# An antibody Fv on the helices and loop of an ArsR family regulator

The surface covered by the binder was a group of helices and a short loop, where small and aliphatic side chains lay beside an arginine and a glutamate. It belonged to an ArsR family transcriptional regulator from Pseudomonadota, and the binder was an antibody Fv. Every structure and outcome here was computed, and nothing was measured in a laboratory.

Target: MSYFDYHMEHVRLAVLRVLTEAPGYAGNDSVLASAIGALGLTVTRDQLRTQIAWLEEQNLITTVRPTPSLIVAKITERGCDVAKGVAVIPGVQRPSPGA

Starting design: VH: QVQLVQSGAEVKKPGSSVKVSCKASGYTFTHLKAHWVRQAPGQGLEWIGYISTFLDRVEYNQKFKDKATITADESTNTAYMELSSLRSEDTAVYYCARADGFPMYWGQGTLVTVSS VL: DIQMTQSPSTLSASVGDRVTITCSASSSDYFLHWYQQKPGKAPKLLIYTASNLASGVPARFSGSGSGTEFTLTISSLQPDDFATYYCHQENLYTWTFGQGTKVEVK

Co-folded model of the target and the binder:
Amino acid sequence: MSYFDYHMEHVRLAVLRVLTEAPGYAGNDSVLASAIGALGLTVTRDQLRTQIAWLEEQNLITTVRPTPSLIVAKITERGCDVAKGVAVIPGVQRPSPGA
Amino acid sequence: QVQLVQSGAEVKKPGSSVKVSCKASGYTFTHLKAHWVRQAPGQGLEWIGYISTFLDRVEYNQKFKDKATITADESTNTAYMELSSLRSEDTAVYYCARADGFPMYWGQGTLVTVSS
Amino acid sequence: DIQMTQSPSTLSASVGDRVTITCSASSSDYFLHWYQQKPGKAPKLLIYTASNLASGVPARFSGSGSGTEFTLTISSLQPDDFATYYCHQENLYTWTFGQGTKVEVK
Repeated sequence: MSYFDYHMEHVRLAVLRVLTEAPGYAGNDSVLASAIGALGLTVTRDQLRTQIAWLEEQNLITTVRPTPSLIVAKITERGCDVAKGVAVIPGVQRPSPGA
Repeated sequence: QVQLVQSGAEVKKPGSSVKVSCKASGYTFTHLKAHWVRQAPGQGLEWIGYISTFLDRVEYNQKFKDKATITADESTNTAYMELSSLRSEDTAVYYCARADGFPMYWGQGTLVTVSS
Repeated sequence: DIQMTQSPSTLSASVGDRVTITCSASSSDYFLHWYQQKPGKAPKLLIYTASNLASGVPARFSGSGSGTEFTLTISSLQPDDFATYYCHQENLYTWTFGQGTKVEVK
């Protein structure tokens, strides 16, 4: 796997982790970009939106578009299991011990 | 229902330190996440920092990075905040706020009074 | 760093009045919440993520706004509503509070 592929797998985990702590288990892509940036993970808005789409395809999140310029993601029960390391899915980095 | 119980009020001399605790009961959190907020008499709310064992991260408001040290003990489900080199302007009520997702719960507050 | 301006600082009102409090932020990359605080009590969550009413909060409270401009509205002020109100922005890792709005008896 390339560095980019590992980085995107980390971003996917970070998105799930952020959503498990978010109010209402949901957040828009602007807040998600800000939150994962604070964790030291730098992505473009397009890269983040690609990972959001991937996560939705896996049924780890659901999305709505309240406006054309915003995506709101909400984590599913399965997504929470993956974020906590209870479930494993190829394409999402495993949480470190103690997470 | 989740209850956050903070340690009792403290009266301290300038130059000393204090350690405030925040213990959760009534629910077993999967992770410990806690924010600390202060409120000086007659003043607004001011964020100090947070700890998350889920994210393995501690973050401080830049104003408090040399004043506060935030720690946690998952085995006792307790978060701590230590304030060092106390000055009279550190007199305030100190709150903890904790979550495992939403909603956010608040402790009752701990009054720290710094006077000679 | 996020900068927040909450307005007004103090508001005198009577029971039955419609009360409006505004919060402006320098950035749109944060969640916005509203809290109520009474003397000697911890803050109480009213509205989360701009417009969602928190559990147990009376329907006369509502929030609106997006981006950098937000409003808390109390449609018909009740005696229990005289308190201080704070807007709060956060990205889960950094928190910022507005300076507060004291709603007091006219």

Numbering is sequential along each chain and follows no antibody scheme. Binder residues are marked heavy or light, and all others belong to the target.

## 1. Heavy L55K + light Y30I

Heavy L55K + light Y30I scored far below the starting design. Heavy L55, in CDR-H2, had rested against target R17, while light Y30, in CDR-L1, had grazed V31 and S34. The candidate could not be placed reliably on the target. A lysine beside R17 may have caused charge repulsion, but neither change was tested alone.

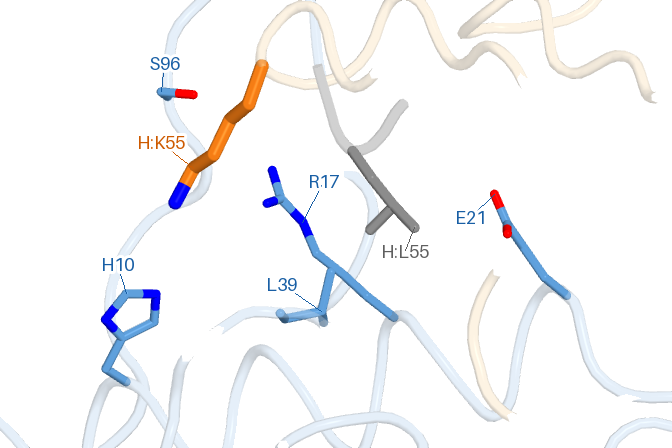
Heavy L55K is overlaid on the earlier pose near target R17, E21 and L39, with the old side chain gray, the new one orange and target residues blue. In every panel, a dashed line is a polar contact in that particular model; the discussion ignores those that don't recur across predictions.

## 2. Heavy L55Y

With heavy L55Y alone, computed binding went down sharply. No dependable pose emerged to show what replaced the leucine's contact with target R17. Together with the lysine candidate, this suggested that a compact aliphatic side chain suited the space beside the arginine.

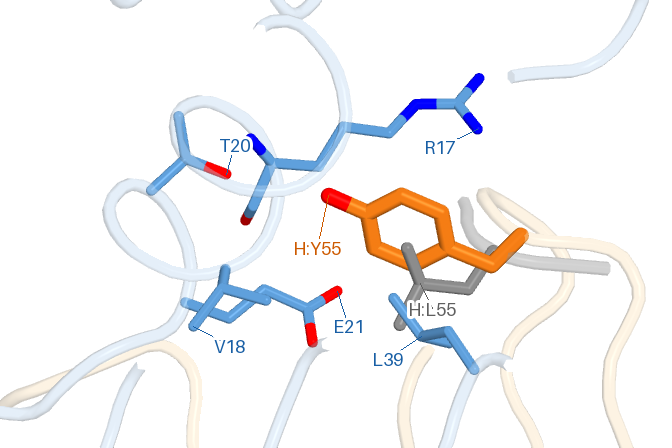
Heavy L55Y is superimposed on the earlier pose beside target R17, V18 and E21.

## 3. Heavy F54K + heavy F102I + light L92F + light Y93R

Heavy F54K + heavy F102I + light L92F + light Y93R was predicted to be severely damaging. Heavy F54 had lain against target R17, E21 and A83, and heavy F102, in CDR-H3, against P23. In CDR-L3, light L92 had covered V18, E21 and A22, and light Y93 had covered V18, A35, A38 and L39. Putting charges where aromatic rings had packed was plausibly costly, although the new pose was uncertain and no single change could be blamed.

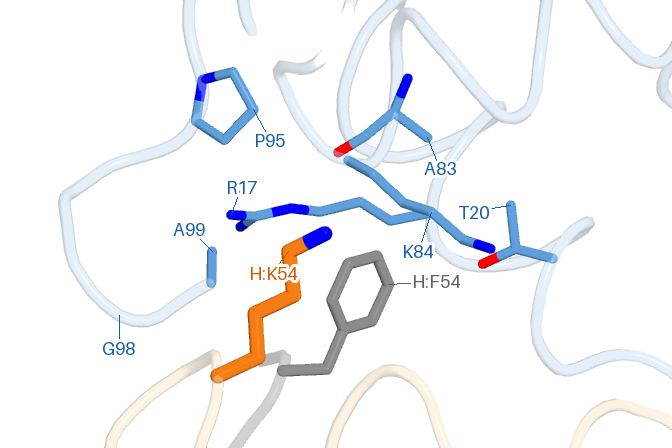
Heavy F54K is laid over the earlier pose among target R17, A83 and K84.

## 4. Light E90D

Light E90D scored above the starting design and became the running best. This CDR-L3 residue only brushed target P23, before and after. Elsewhere, heavy F54 gained packing against T20, heavy R57 against A38 and light L92 against V31, while light F31 lost V31 and light Y93 lost L39. Shortening the acid by a methylene may have let neighbouring loops settle differently, since its own contact did not explain the gain.

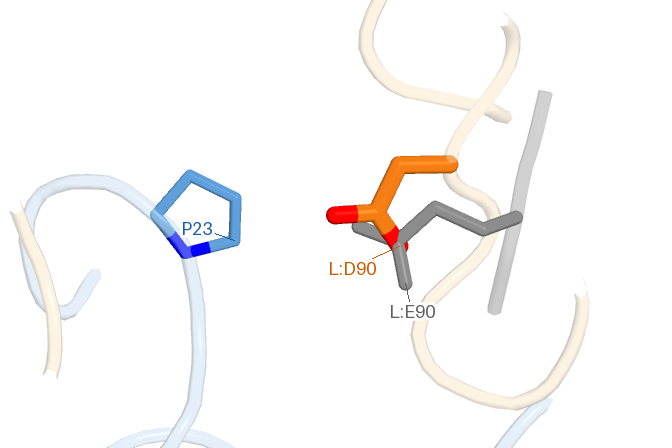
Light E90D is shown with target P23.

## 5. Light Y30N

Computed binding fell steeply with light Y30N. The tyrosine had only skimmed target V31, and the asparagine candidate had no trustworthy placement. So slight a contact did not account for the loss; the ring may instead have supported the shape of CDR-L1.

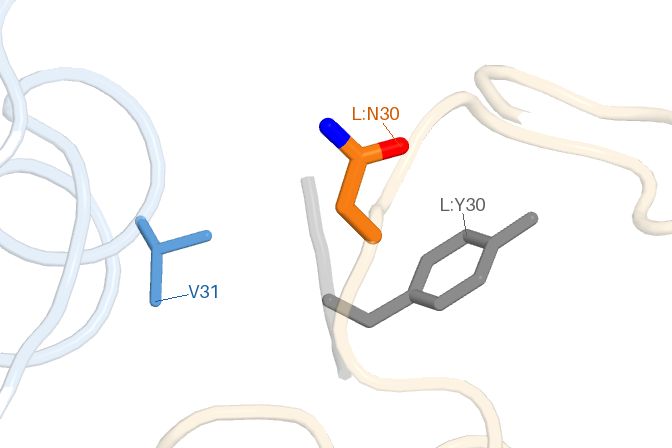
Light Y30N is overlaid on the earlier pose next to target V31.

## 6. Heavy K33P + light D29V + light L92S + light Y93S

Heavy K33P + light D29V + light L92S + light Y93S scored far below the running best. Heavy K33, in CDR-H1, had leaned on target E21, and light D29 had hydrogen-bonded to S30. Light L92 had met V18, A22, V31 and A35, and light Y93 had met S34, A35 and A38. Serines would cover this largely nonpolar patch poorly, but without a reliable pose or separate tests, the cost could not be apportioned.

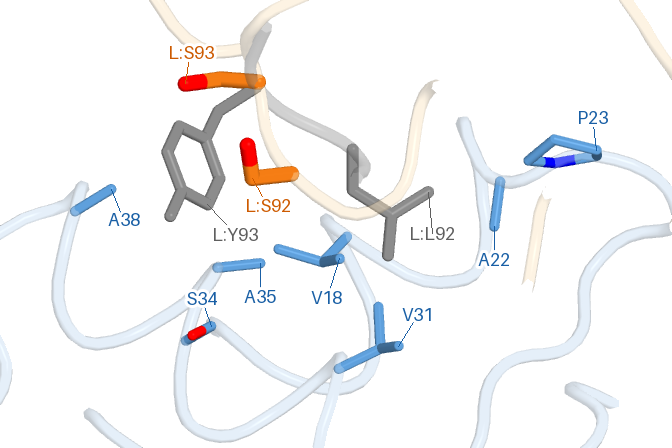
Light L92S + light Y93S is set on the earlier pose by target V18, V31, A35 and A38.

## 7. Light L92S

On its own, light L92S was predicted to be highly damaging. The model again found no convincing arrangement. Leucine had spanned target V18, A22, V31 and A35, and a small, polar serine probably left those hydrocarbon side chains uncovered. This change was enough for a large loss, though its companions in the previous candidate might also have done harm.

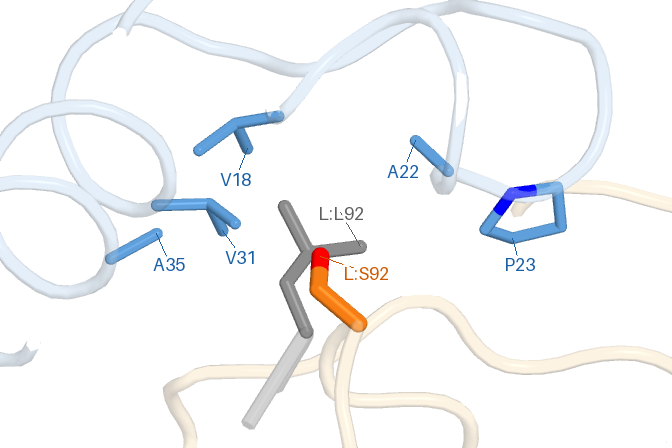
Light L92S appears among target V18, A22, V31 and A35.

## 8. Heavy K33P + heavy F54L + light F31Y + light L92S

Heavy K33P + heavy F54L + light F31Y + light L92S sent computed binding far down. Heavy F54 had made a backbone hydrogen bond to target R17 and nestled among R17, T20, E21, A83 and K84. Light F31, in CDR-L1, had covered P23 and G27. The new pose was unresolved, and because light L92S was already damaging alone, little could be inferred about the other changes.

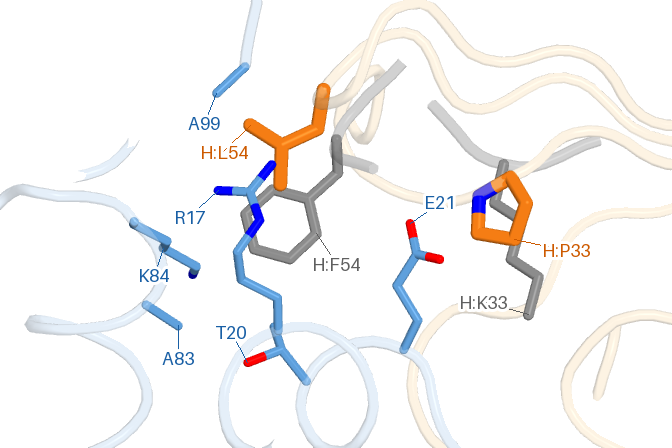
Heavy F54L + heavy K33P is superimposed on the earlier pose near target R17, E21, A83 and K84.

## 9. Heavy D56S + light D29G

The candidate carrying heavy D56S + light D29G scored far below the running best. Heavy D56, in CDR-H2, had scarcely reached target G98, whereas light D29 had hydrogen-bonded to S30. Glycine might have removed that bond and loosened CDR-L1, but the placement was uncertain and either change could have been responsible.

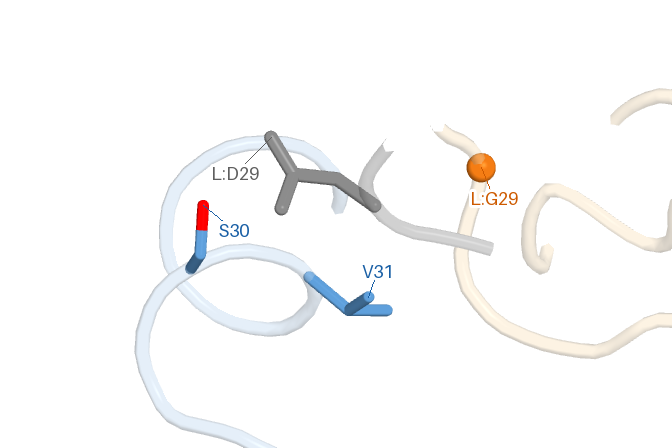
Light D29G is laid over the earlier pose beside target S30 and V31.

## 10. Heavy P103H + light Y93F

Heavy P103H + light Y93F was predicted to be advantageous, and both changes joined light E90D in the running best. Without its hydroxyl, the ring at light 93 kept target A35 and A38 and exchanged S34 for L39, a nonpolar setting well suited to phenylalanine. Heavy 103, in CDR-H3, made no lasting target contact in either form, but neighbouring heavy F102 gained G24 and Y25. Light F31 also regained V31, while light L92 lost A35. The benefit could have come from either loop.

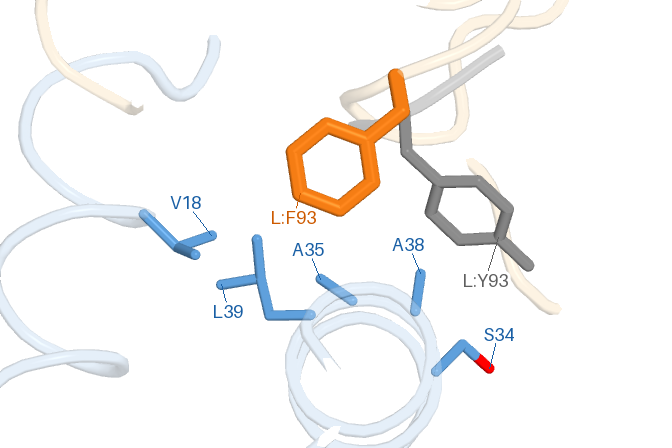
Light Y93F is shown with target S34, A35, A38 and L39.

## 11. Heavy S52P

Computed binding dropped heavily with heavy S52P. The CDR-H2 serine had hydrogen-bonded to target E21, whereas proline made no persistent contact. Heavy K33 lost its hold on E21, and heavy F54 lost its backbone bond to R17. New contacts from heavy T53 to E21, including a hydrogen bond, and from heavy F54 to L39 did not compensate. Proline removed a donor and probably also distorted the loop.

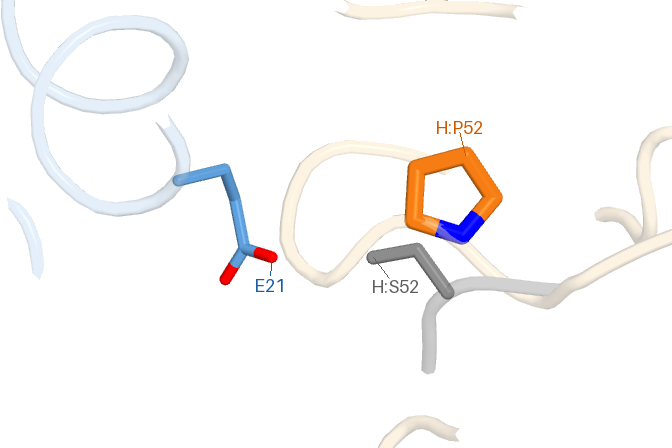
Heavy S52P appears beside target E21.

## 12. Heavy K33R + heavy V58I + heavy A99L + light N91S

With heavy K33R + heavy V58I + heavy A99L + light N91S, computed binding went up, and all four changes were carried forward. Heavy K33 had hydrogen-bonded to the backbone of target E21; arginine kept the packing there and formed a salt bridge with the carboxylate. In CDR-H3, heavy L99 reached P23, which the shorter alanine had not engaged. Heavy 58 and light 91 had no stable contacts before or after.

Elsewhere, heavy R57 gained L39, while heavy F54 lost E21 and light F31 lost A26. The charge pairing and the added cover over the proline ring were the likeliest contributors, though neither was isolated.

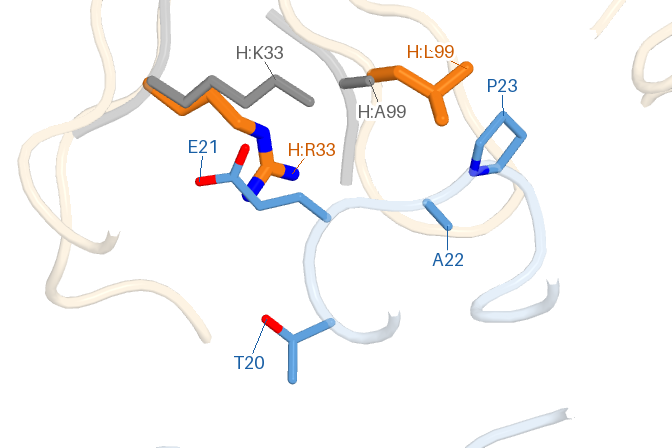
Heavy K33R + heavy A99L is shown with target T20, E21, A22 and P23.

## 13. Heavy F54W

Heavy F54W scored below the running best. Tryptophan retained the backbone bond to target R17 and the packing against R17, A83 and K84. It also reached T20, and light L92 picked up V31. These added contacts did not explain the decline; the larger ring may simply have fitted less comfortably.

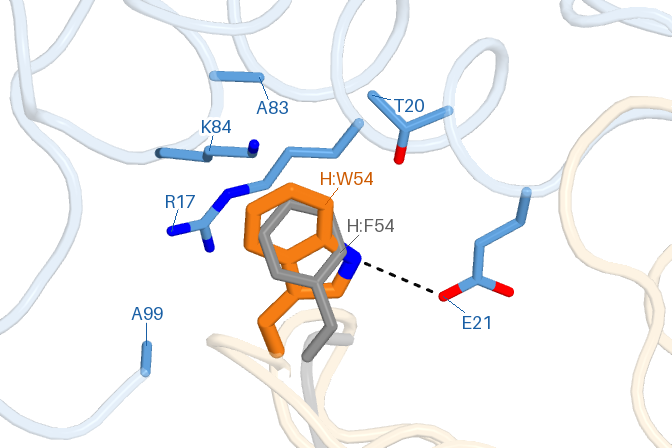
Heavy F54W appears among target R17, T20, A83 and K84.

## 14. Light F31A

Light F31A was predicted to be damaging. The phenyl ring had stretched across target P23, G27 and V31, whereas alanine only grazed P23. Light D29 gained packing against S30 and light L92 against V31, apparently too little to replace the ring's broad nonpolar face.

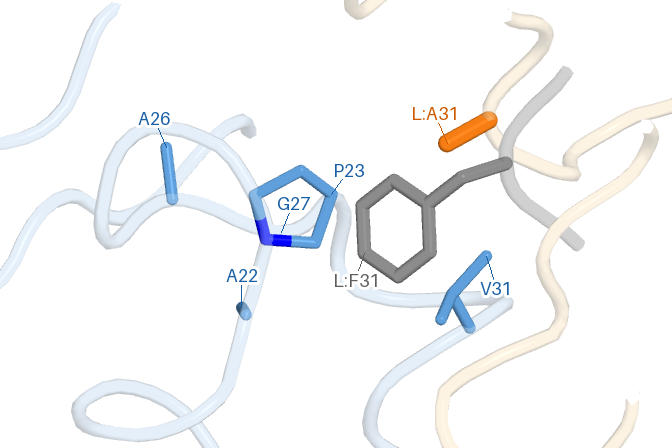
Light F31A is shown near target P23, G27 and V31.

## 15. Heavy Y50F + heavy F54I + heavy R57V + light D90E

Heavy Y50F + heavy F54I + heavy R57V + light D90E lowered computed binding. In CDR-H2, heavy 50 lost its hydroxyl and its hydrogen bond to target E21. Heavy V57 gave up arginine's bond to the A38 backbone and only brushed L39. Heavy I54 kept the phenylalanine's contacts and added E21, while light E90 lightly touched E21 and P23.

Heavy L55 and light F93 gained V18, and light L92 traded A22 for S34. The lost hydrogen bonds offered one explanation, but the candidate also reversed the earlier, favorable light E90D.

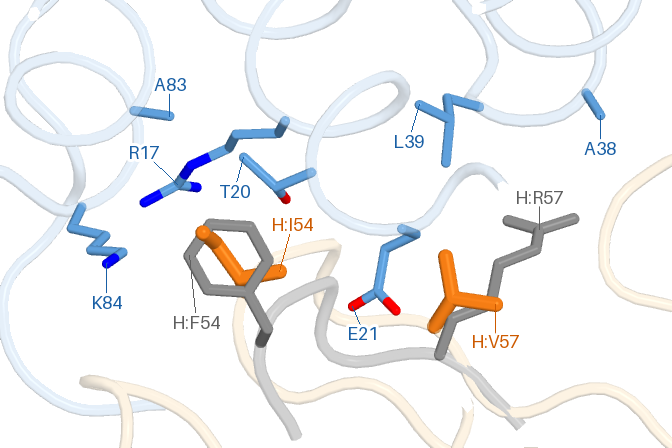
Heavy F54I + heavy R57V appears with target R17, E21, A38, L39 and A83.

## The final design and what the target wants

Candidate 12 was the best overall, carrying heavy K33R + V58I + A99L + P103H and light E90D + N91S + Y93F. It scored far above the starting design, and its interface was predicted with moderate confidence.

Final design: VH: QVQLVQSGAEVKKPGSSVKVSCKASGYTFTHLRAHWVRQAPGQGLEWIGYISTFLDRIEYNQKFKDKATITADESTNTAYMELSSLRSEDTAVYYCARLDGFHMYWGQGTLVTVSS VL: DIQMTQSPSTLSASVGDRVTITCSASSSDYFLHWYQQKPGKAPKLLIYTASNLASGVPARFSGSGSGTEFTLTISSLQPDDFATYYCHQDSLFTWTFGQGTKVEVK

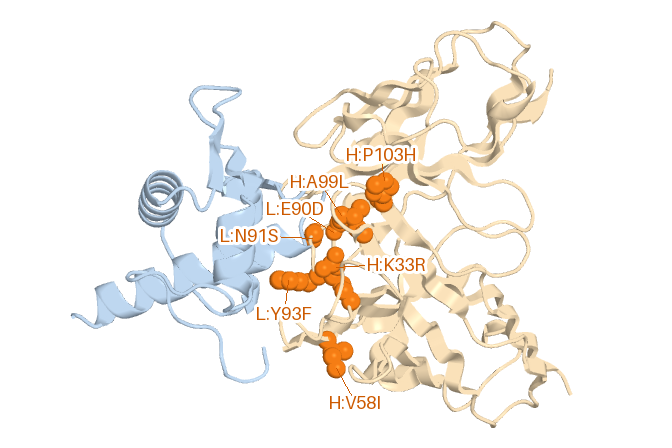
The whole final complex is shown with the target pale blue, the binder pale orange and side chains that differ from the start as orange spheres.

The predictions favored polar partners around target E21: a salt bridge from heavy R33 and hydroxyl donors at heavy Y50 and S52. Around P23 they favored nonpolar and ring side chains, supplied by heavy L99 and light F31 and H33, with heavy G101 and F102 engaging the adjoining G24. Heavy F54 and L55 suited the surface around R17, light L92 the patch at A22, and light F93 the helix face of A35, A38 and L39. Hydrogen bonds from heavy R57 to A38 and light D29 to S30 completed the modelled interface. Several of these preferences rested only on combined changes or on the final pose.

Single changes argued against larger rings at heavy 54 and 55, small side chains at light 31 and 92, and proline at heavy 52. They also favored tyrosine at light 30 and aspartate at light 90, even though both hardly met the target.